Designing a minibinder against a DUF370 protein

This site on the DUF370 domain-containing protein from Bacillaceae mixes greasy side chains with charged groups and exposed backbone. A binder has to cover the nonpolar surface while making up for the water it strips from polar atoms. All structures and binding changes here are computed, not measured.

Target sequence: MYLHIGEDILVKTDEVIAILDKQILQSSFIMREFLDRKKEMTVNLAKGSIKSIVVTNKHIYYSPLASVTLKKRSQQKTILINGS

Starting binder, 65 residues: MSEREEFERLKARYLSLAMEEGANMEIINKVKKLIKAYPYGKFSEPKPLKEAIRALREAIRKLEQ

A model of the two together, with the target as the first chain:
């Protein structure tokens, strides 16, 4: 199953390690340093404001989509008829 | 160092290990739920923060094995 995270980029949901809120960039010096250390594997998908950070096993994505939006999409389940 | 700063440090260490070493989906899913509950270190009560720290340390320990 794939999660759309902006700019037509899809990531497999099972490769997503974490979805972080943009406030981490302002509220956590420690997390900013972590992200700076990983800049070589970072892909910025936001043209303007970053709203979330998607951490996968291979890349860190700066996404223009809000973290609550991505979390809702990642939690979406196929509507199944009982006895599927 | 405050427990809030400890939580953030453990989160960063966990993410580094999970990205580099890989982790089974059981550990990843458990920590995703934990990070979702505390998305930017908002801790109005100390007991949930202590539990979050404990859970992160356990996850890190398992990844280091």
């Amino acid at each position: 199953m794939y999660l759309h995270i902006g700019e037509d980029i899809l990531v497999k949901t099972d490769e997503v390690i974490a979805i972080l809120d943009k406030q981490i960039l302002q509220s956590s010096f420690i997390m900013r340093e972590f992200l700076d250390r990983k800049k070589e594997m970072t892909v910025n998908l936001a043209k303007g404001s970053i709203k979330s950070i998607v951490v996968t096993n291979k890349h860190i994505y700066y996404s223009p989509l809000a973290s609550v939006t991505l979390k809702k999409r990642s939690q979406q389940k196929t509507i199944l008829i009982n006895g599927s | 160092m405050s427990e809030r700063e400890e939580f953030e440090r453990l989160k960063a260490r966990y993410l580094s290990l999970a990205m580099e070493e890989g982790a089974n989906m059981e550990i990843i899913n458990k920590v995703k739920k934990l990070i979702k509950a505390y998305p930017y270190g908002k801790f109005s009560e100390p007991k949930p923060l202590k539990e979050a720290i404990r859970a992160l340390r356990e996850a890190i320990r398992k990844l280091e094995q």

At the start, the binder's first helix lies across target Ile30, Met31 and Phe34, while its second meets the target strand at Val16 and Ile17. Each step makes swaps in the running best binder.

Step 1, Met19Gln, is predicted to bind far more weakly. The first-helix methionine nestles among target Ile17, Met41, Val55 and Ile60. The variant has no reliable pose, but a polar amide presumably suits that greasy pocket poorly. Methionine stays.

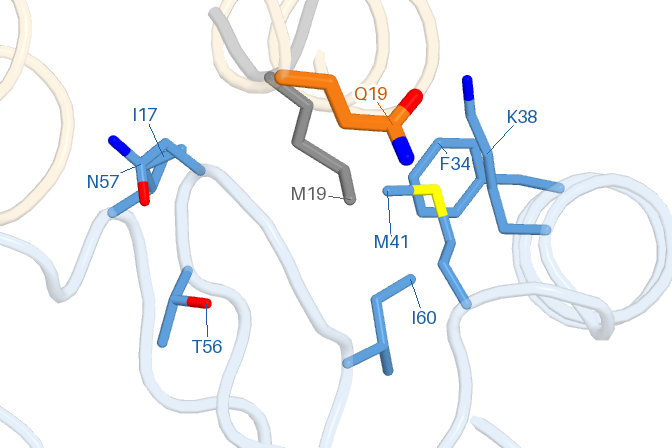
Met19Gln laid onto the earlier pose, with the old side chain gray, the new one orange, and target residues including Ile17, Met41 and Ile60 blue. Only one of the repeated predictions is pictured each time, with dashes for its possible hydrogen bonds; the discussion ignores those that don't recur across predictions.

Step 2 makes Leu15Ile, and predicted binding weakens. Leucine, also on the first helix, rests against target Met31 and Phe34. The variant cannot be placed with confidence, so a poor fit from branching nearer the backbone is only a guess. The swap is dropped.

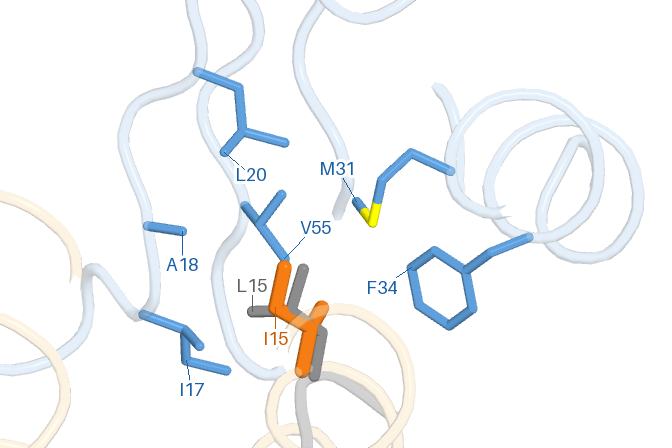
Leu15Ile beside target Met31 and Phe34.

With Lys32Tyr in step 3, the design is expected to bind much more weakly. This second-helix lysine lies against target Ile17 and hydrogen-bonds to the backbone of target Val16. No dependable pose emerges for tyrosine, whose rigid ring probably cannot copy that arrangement. Lysine remains.

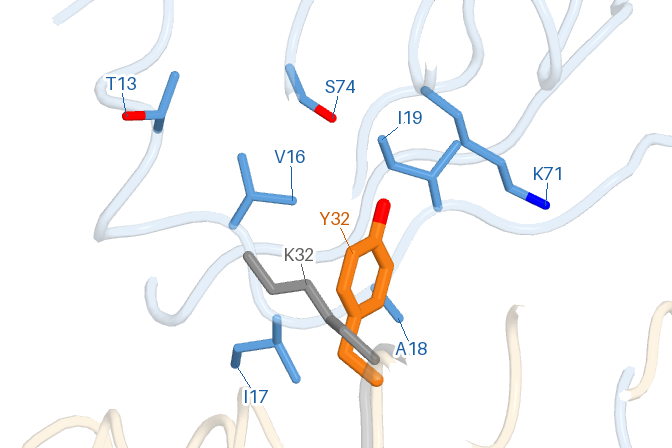
Lys32Tyr laid onto the earlier pose, near target Thr13, Val16 and Ile17.

Step 4, Tyr14Phe, leaves predicted binding about the same. Either ring only grazes target Ile17, suggesting that the hydroxyl matters little. A few contacts rearrange elsewhere, and the starting design remains the running best.

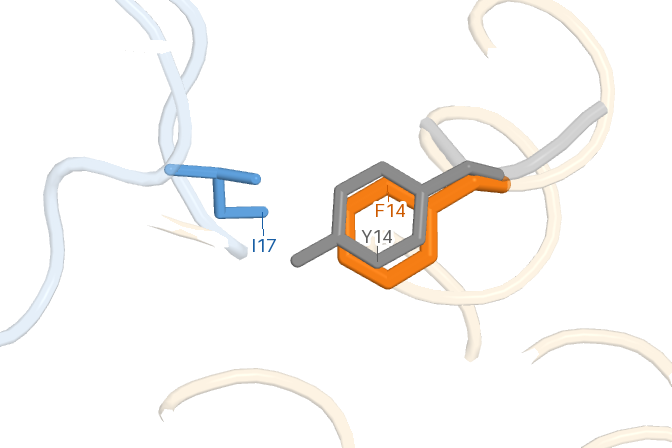
Tyr14Phe beside target Ile17.

Step 5 combines Leu15Trp, Met25Val and Lys32Arg, and is predicted to bind far more weakly. The swaps alter the leucine and lysine just described, plus a methionine touching target Asp14. Without a trustworthy pose the blame cannot be divided, and none is kept.

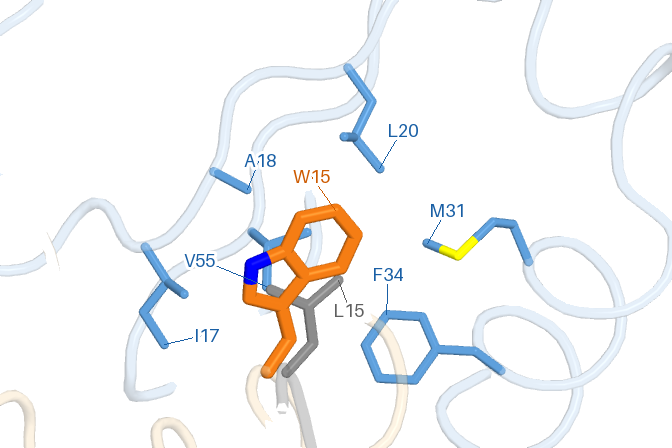
Leu15Trp with target Leu20, Met31 and Phe34.

In step 6, Ser16Asp is predicted to bind far more tightly. Serine on the first helix only brushes target Phe34 and Lys38. Aspartate, in a shifted pose, sits against Phe34 and forms salt bridges with target Arg37 and Lys38. Matching this positive patch is the likely benefit, and the variant becomes the running best.

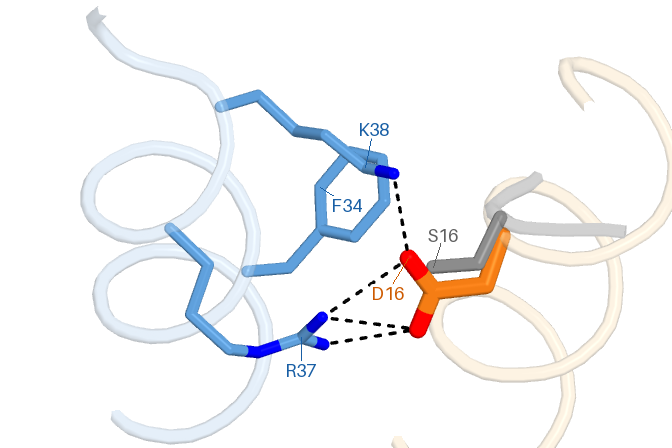
Ser16Asp with target Phe34, Arg37 and Lys38.

Step 7 makes Val31Gly, and modelled binding is much weaker. Neither residue touches the target steadily, so the contacts do not explain this. Glycine may loosen the second helix or the binder's own packing. Valine stays.

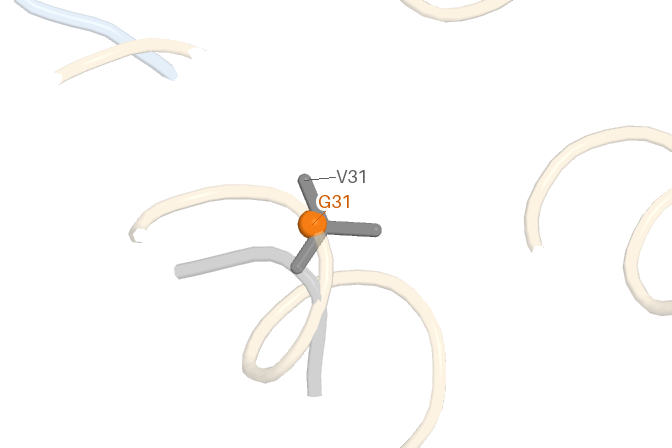
Val31Gly, with no target residue near enough to draw.

Arg4Lys, Lys11Tyr and Lys36Met come together in step 8, which is predicted to bind more tightly. Binder Lys4 hydrogen-bonds to the backbone of target Ser27, where arginine had no steady contact. Binder Tyr11 keeps lysine's contact with target Met31 and adds Leu20, while binder Met36 trades target Gln75 for Ile19. Extra nonpolar burial is a plausible reason, though no swap is isolated. All three carry forward.

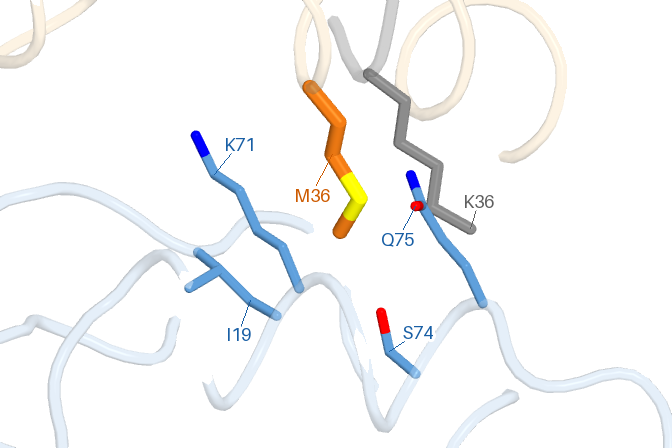
Lys36Met, with the old binder laid onto the new pose, near target Ile19 and Gln75.

Step 9, with Glu8Gln, Leu15Ala and Ala18Met, is expected to bind far more weakly. Binder Gln8 preserves glutamate's contacts, including the hydrogen bond to target Ser28. Binder Ala15 still touches target Phe34 but has less surface to bury, and binder Met18 only skims target Ile17 and Asn57, where alanine sat against Ile17. Binder Met19 and Ile28 also lose Ile17, which hints at poorer packing overall. The set is discarded.

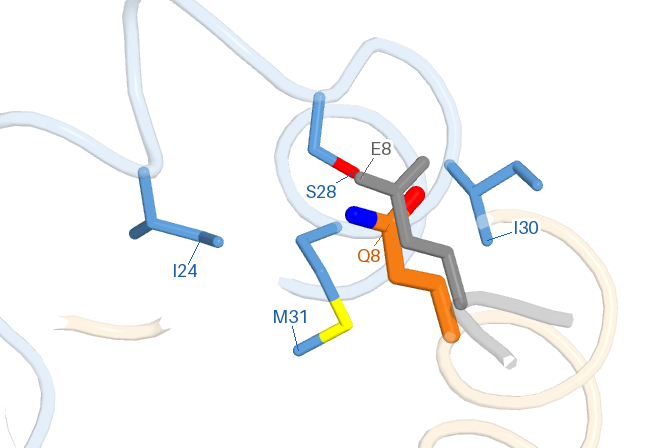
Glu8Gln near target Ser28, Ile30 and Met31.

For Ala12Val in step 10, predicted binding is essentially unchanged. Alanine touches target Phe34, and valine also reaches Ile30 and Met31. More contact does not guarantee a gain, and the running best keeps alanine.

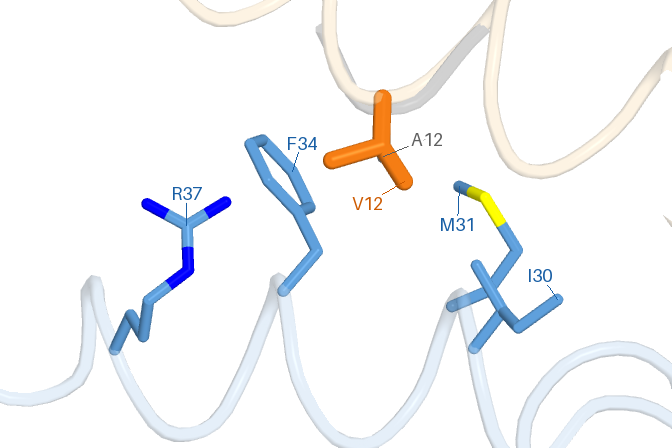
Ala12Val beside target Ile30, Met31 and Phe34.

Step 11 joins Ala12Val with Tyr14Trp and Ile28Val, and the design is predicted to bind more tightly. Binder Val12 again spans target Ile30, Met31 and Phe34. Tryptophan settles onto target Ile17, where tyrosine had no steady contact, while the shortened binder residue 28 lets go of it. Since Ala12Val alone made little difference, the gain probably involves the other swaps or the combination. All three enter the running best.

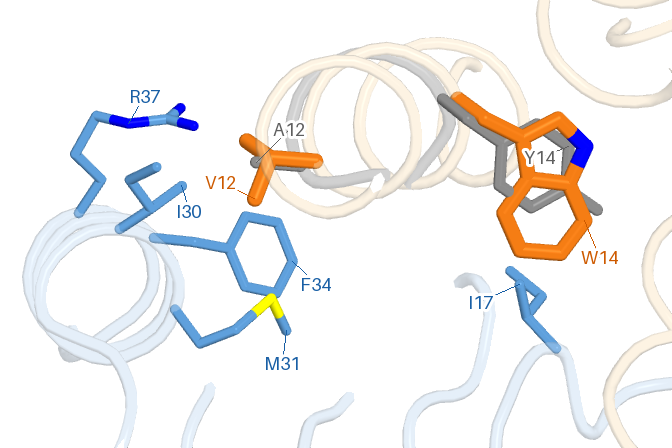
Ala12Val and Tyr14Trp with target Ile17, Ile30, Met31 and Phe34.

In step 12, Glu5Tyr, Lys32Met and Tyr38Phe make predicted binding much weaker. Binder Tyr5 leans on target Ile30, which glutamate only grazed. But methionine cannot donate lysine's hydrogen bonds to the target backbone, now at both Thr13 and Val16, and binder residue 38 loses its backbone hydrogen bond to target Lys71. Either loss could contribute, and the swaps are dropped.

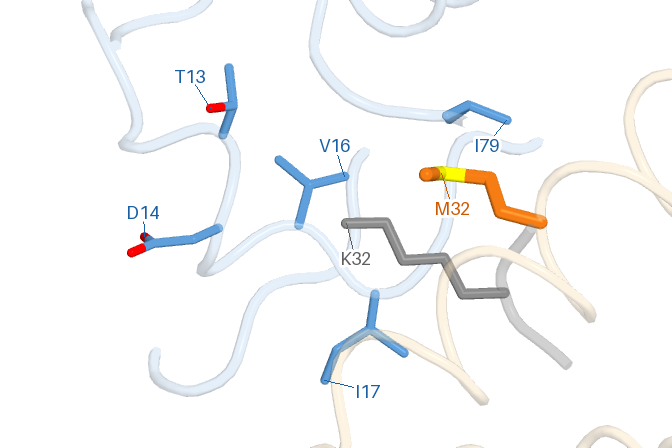
Lys32Met near target Thr13, Val16 and Ile17.

Step 13, Leu15Tyr, is predicted to bind far more weakly. Leucine here touches target Phe34, while tyrosine also reaches Ile17, Lys38 and Val55 and hydrogen-bonds to the Thr56 backbone. However, the pose shifts, and binder Tyr11, Val12 and Ala18 lose target Leu20, Ile30 and Ile17, respectively. The ring seems to fit at its neighbours' expense, so leucine stays.

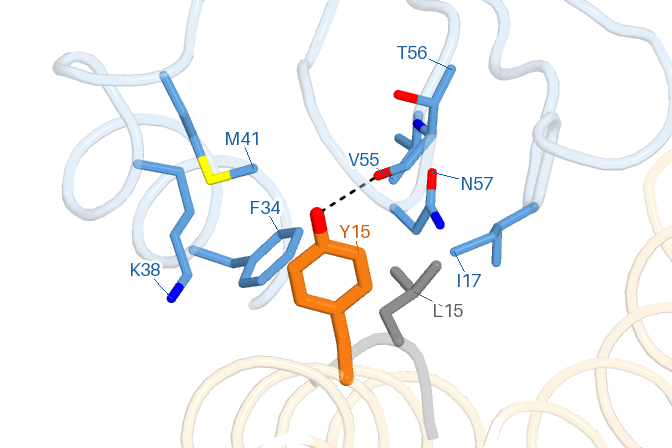
Leu15Tyr among target Ile17, Phe34, Val55 and Thr56.

With Lys32His in step 14, binding is expected to be much weaker. Histidine touches target Ile17 and bonds to its backbone, but gives up lysine's bonds to target Thr13 and Val16. The pose moves, and binder Met36 loses target Ala18, Ile19 and Gln75. Histidine likely lacks the reach and reliable charge of lysine, which is retained.

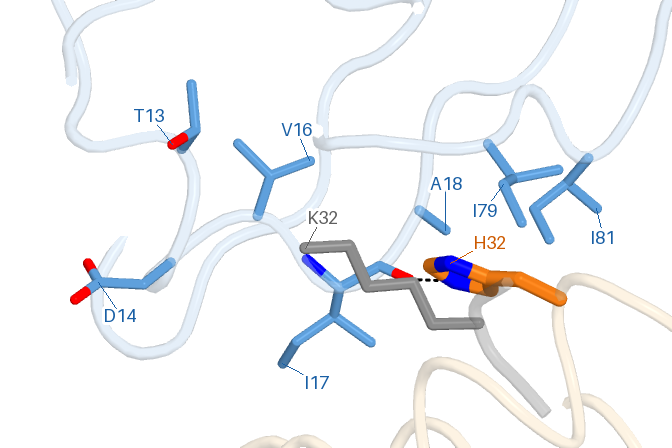
Lys32His beside target Thr13, Val16 and Ile17.

Step 15 brings Arg9Phe, Ala18Ile and Tyr40Trp, and is predicted to bind far more weakly. Phenylalanine keeps little of arginine's contact with target Ile30. Isoleucine still meets target Ile17, and tryptophan adds target Met31 to Ile24, but binder Met19 loses target Ile17 and Lys38. The added bulk may disturb the first helix's seating, though no single swap can be blamed. None is kept.

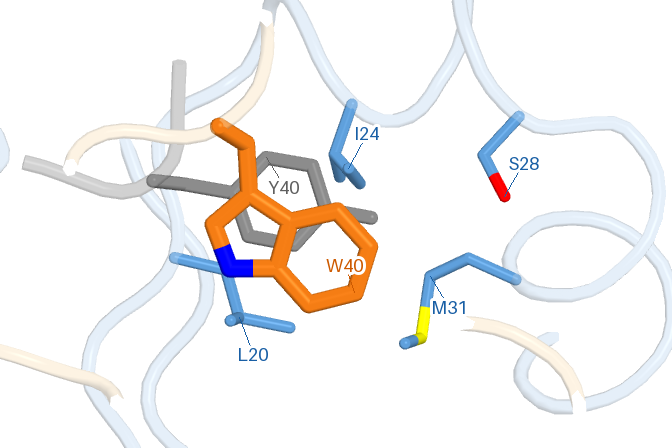
Tyr40Trp near target Ile24 and Met31.

For Tyr11Ala, Met19Arg and Tyr38Lys in step 16, modelled binding is far weaker. Binder residue 11 loses target Leu20 and Met31, and binder residue 38 loses target Lys71. Arginine finds backbone hydrogen bonds at target Thr56, Asn57 and Lys58, but abandons Phe34, Val55 and Ile60 and puts positive charge near target Lys38. Lost packing and repulsion are both plausible causes, and the running best stands.

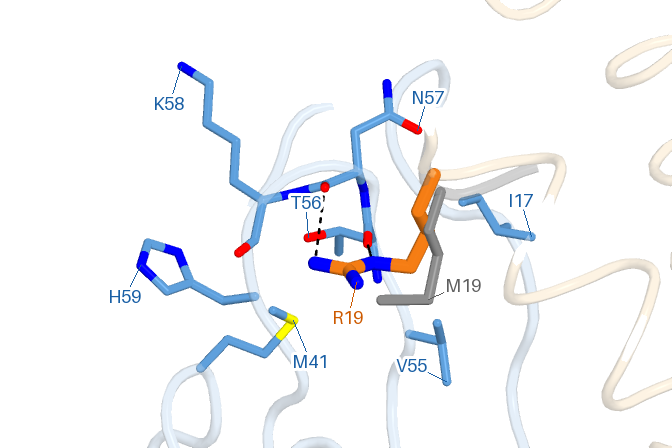
Met19Arg with target Ile17, Met41, Thr56, Asn57 and Lys58.

The best design overall comes from step 11 and carries Arg4Lys, Lys11Tyr, Ala12Val, Tyr14Trp, Ser16Asp, Ile28Val and Lys36Met. It is predicted to bind far more tightly than the start, with a confidently modelled interface.

Final binder: MSEKEEFERLYVRWLDLAMEEGANMEIVNKVKKLIMAYPYGKFSEPKPLKEAIRALREAIRKLEQ

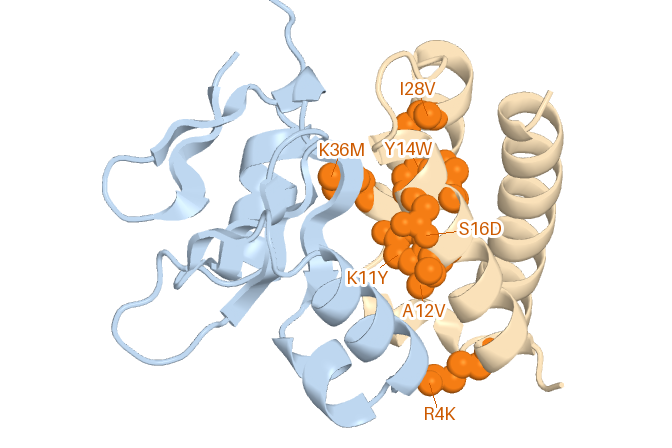
The final complex, with the target pale blue, the binder pale orange, and side chains that differ from the start as orange spheres.

Against this target, the predictions favor a closely fitted nonpolar face on the binder's first helix, with Leu15 against target Phe34 and Met19 in the pocket around target Met41, Val55 and Ile60. They also favor binder Asp16 opposite target Arg37 and Lys38, and binder Lys32 as a long, flexible hydrogen-bond donor to the target backbone. Aromatics at binder positions 11 and 14 and methionine at 36 extend the packing, although their support comes only from combined swaps.

The predictions disfavor polar residues at binder position 19, reshaping Leu15, replacing Lys32, and glycine at 31. Bulk at binder position 18 is suspect but never tested alone. Above all, they favor added contacts that leave the existing packing and backbone hydrogen bonds in place.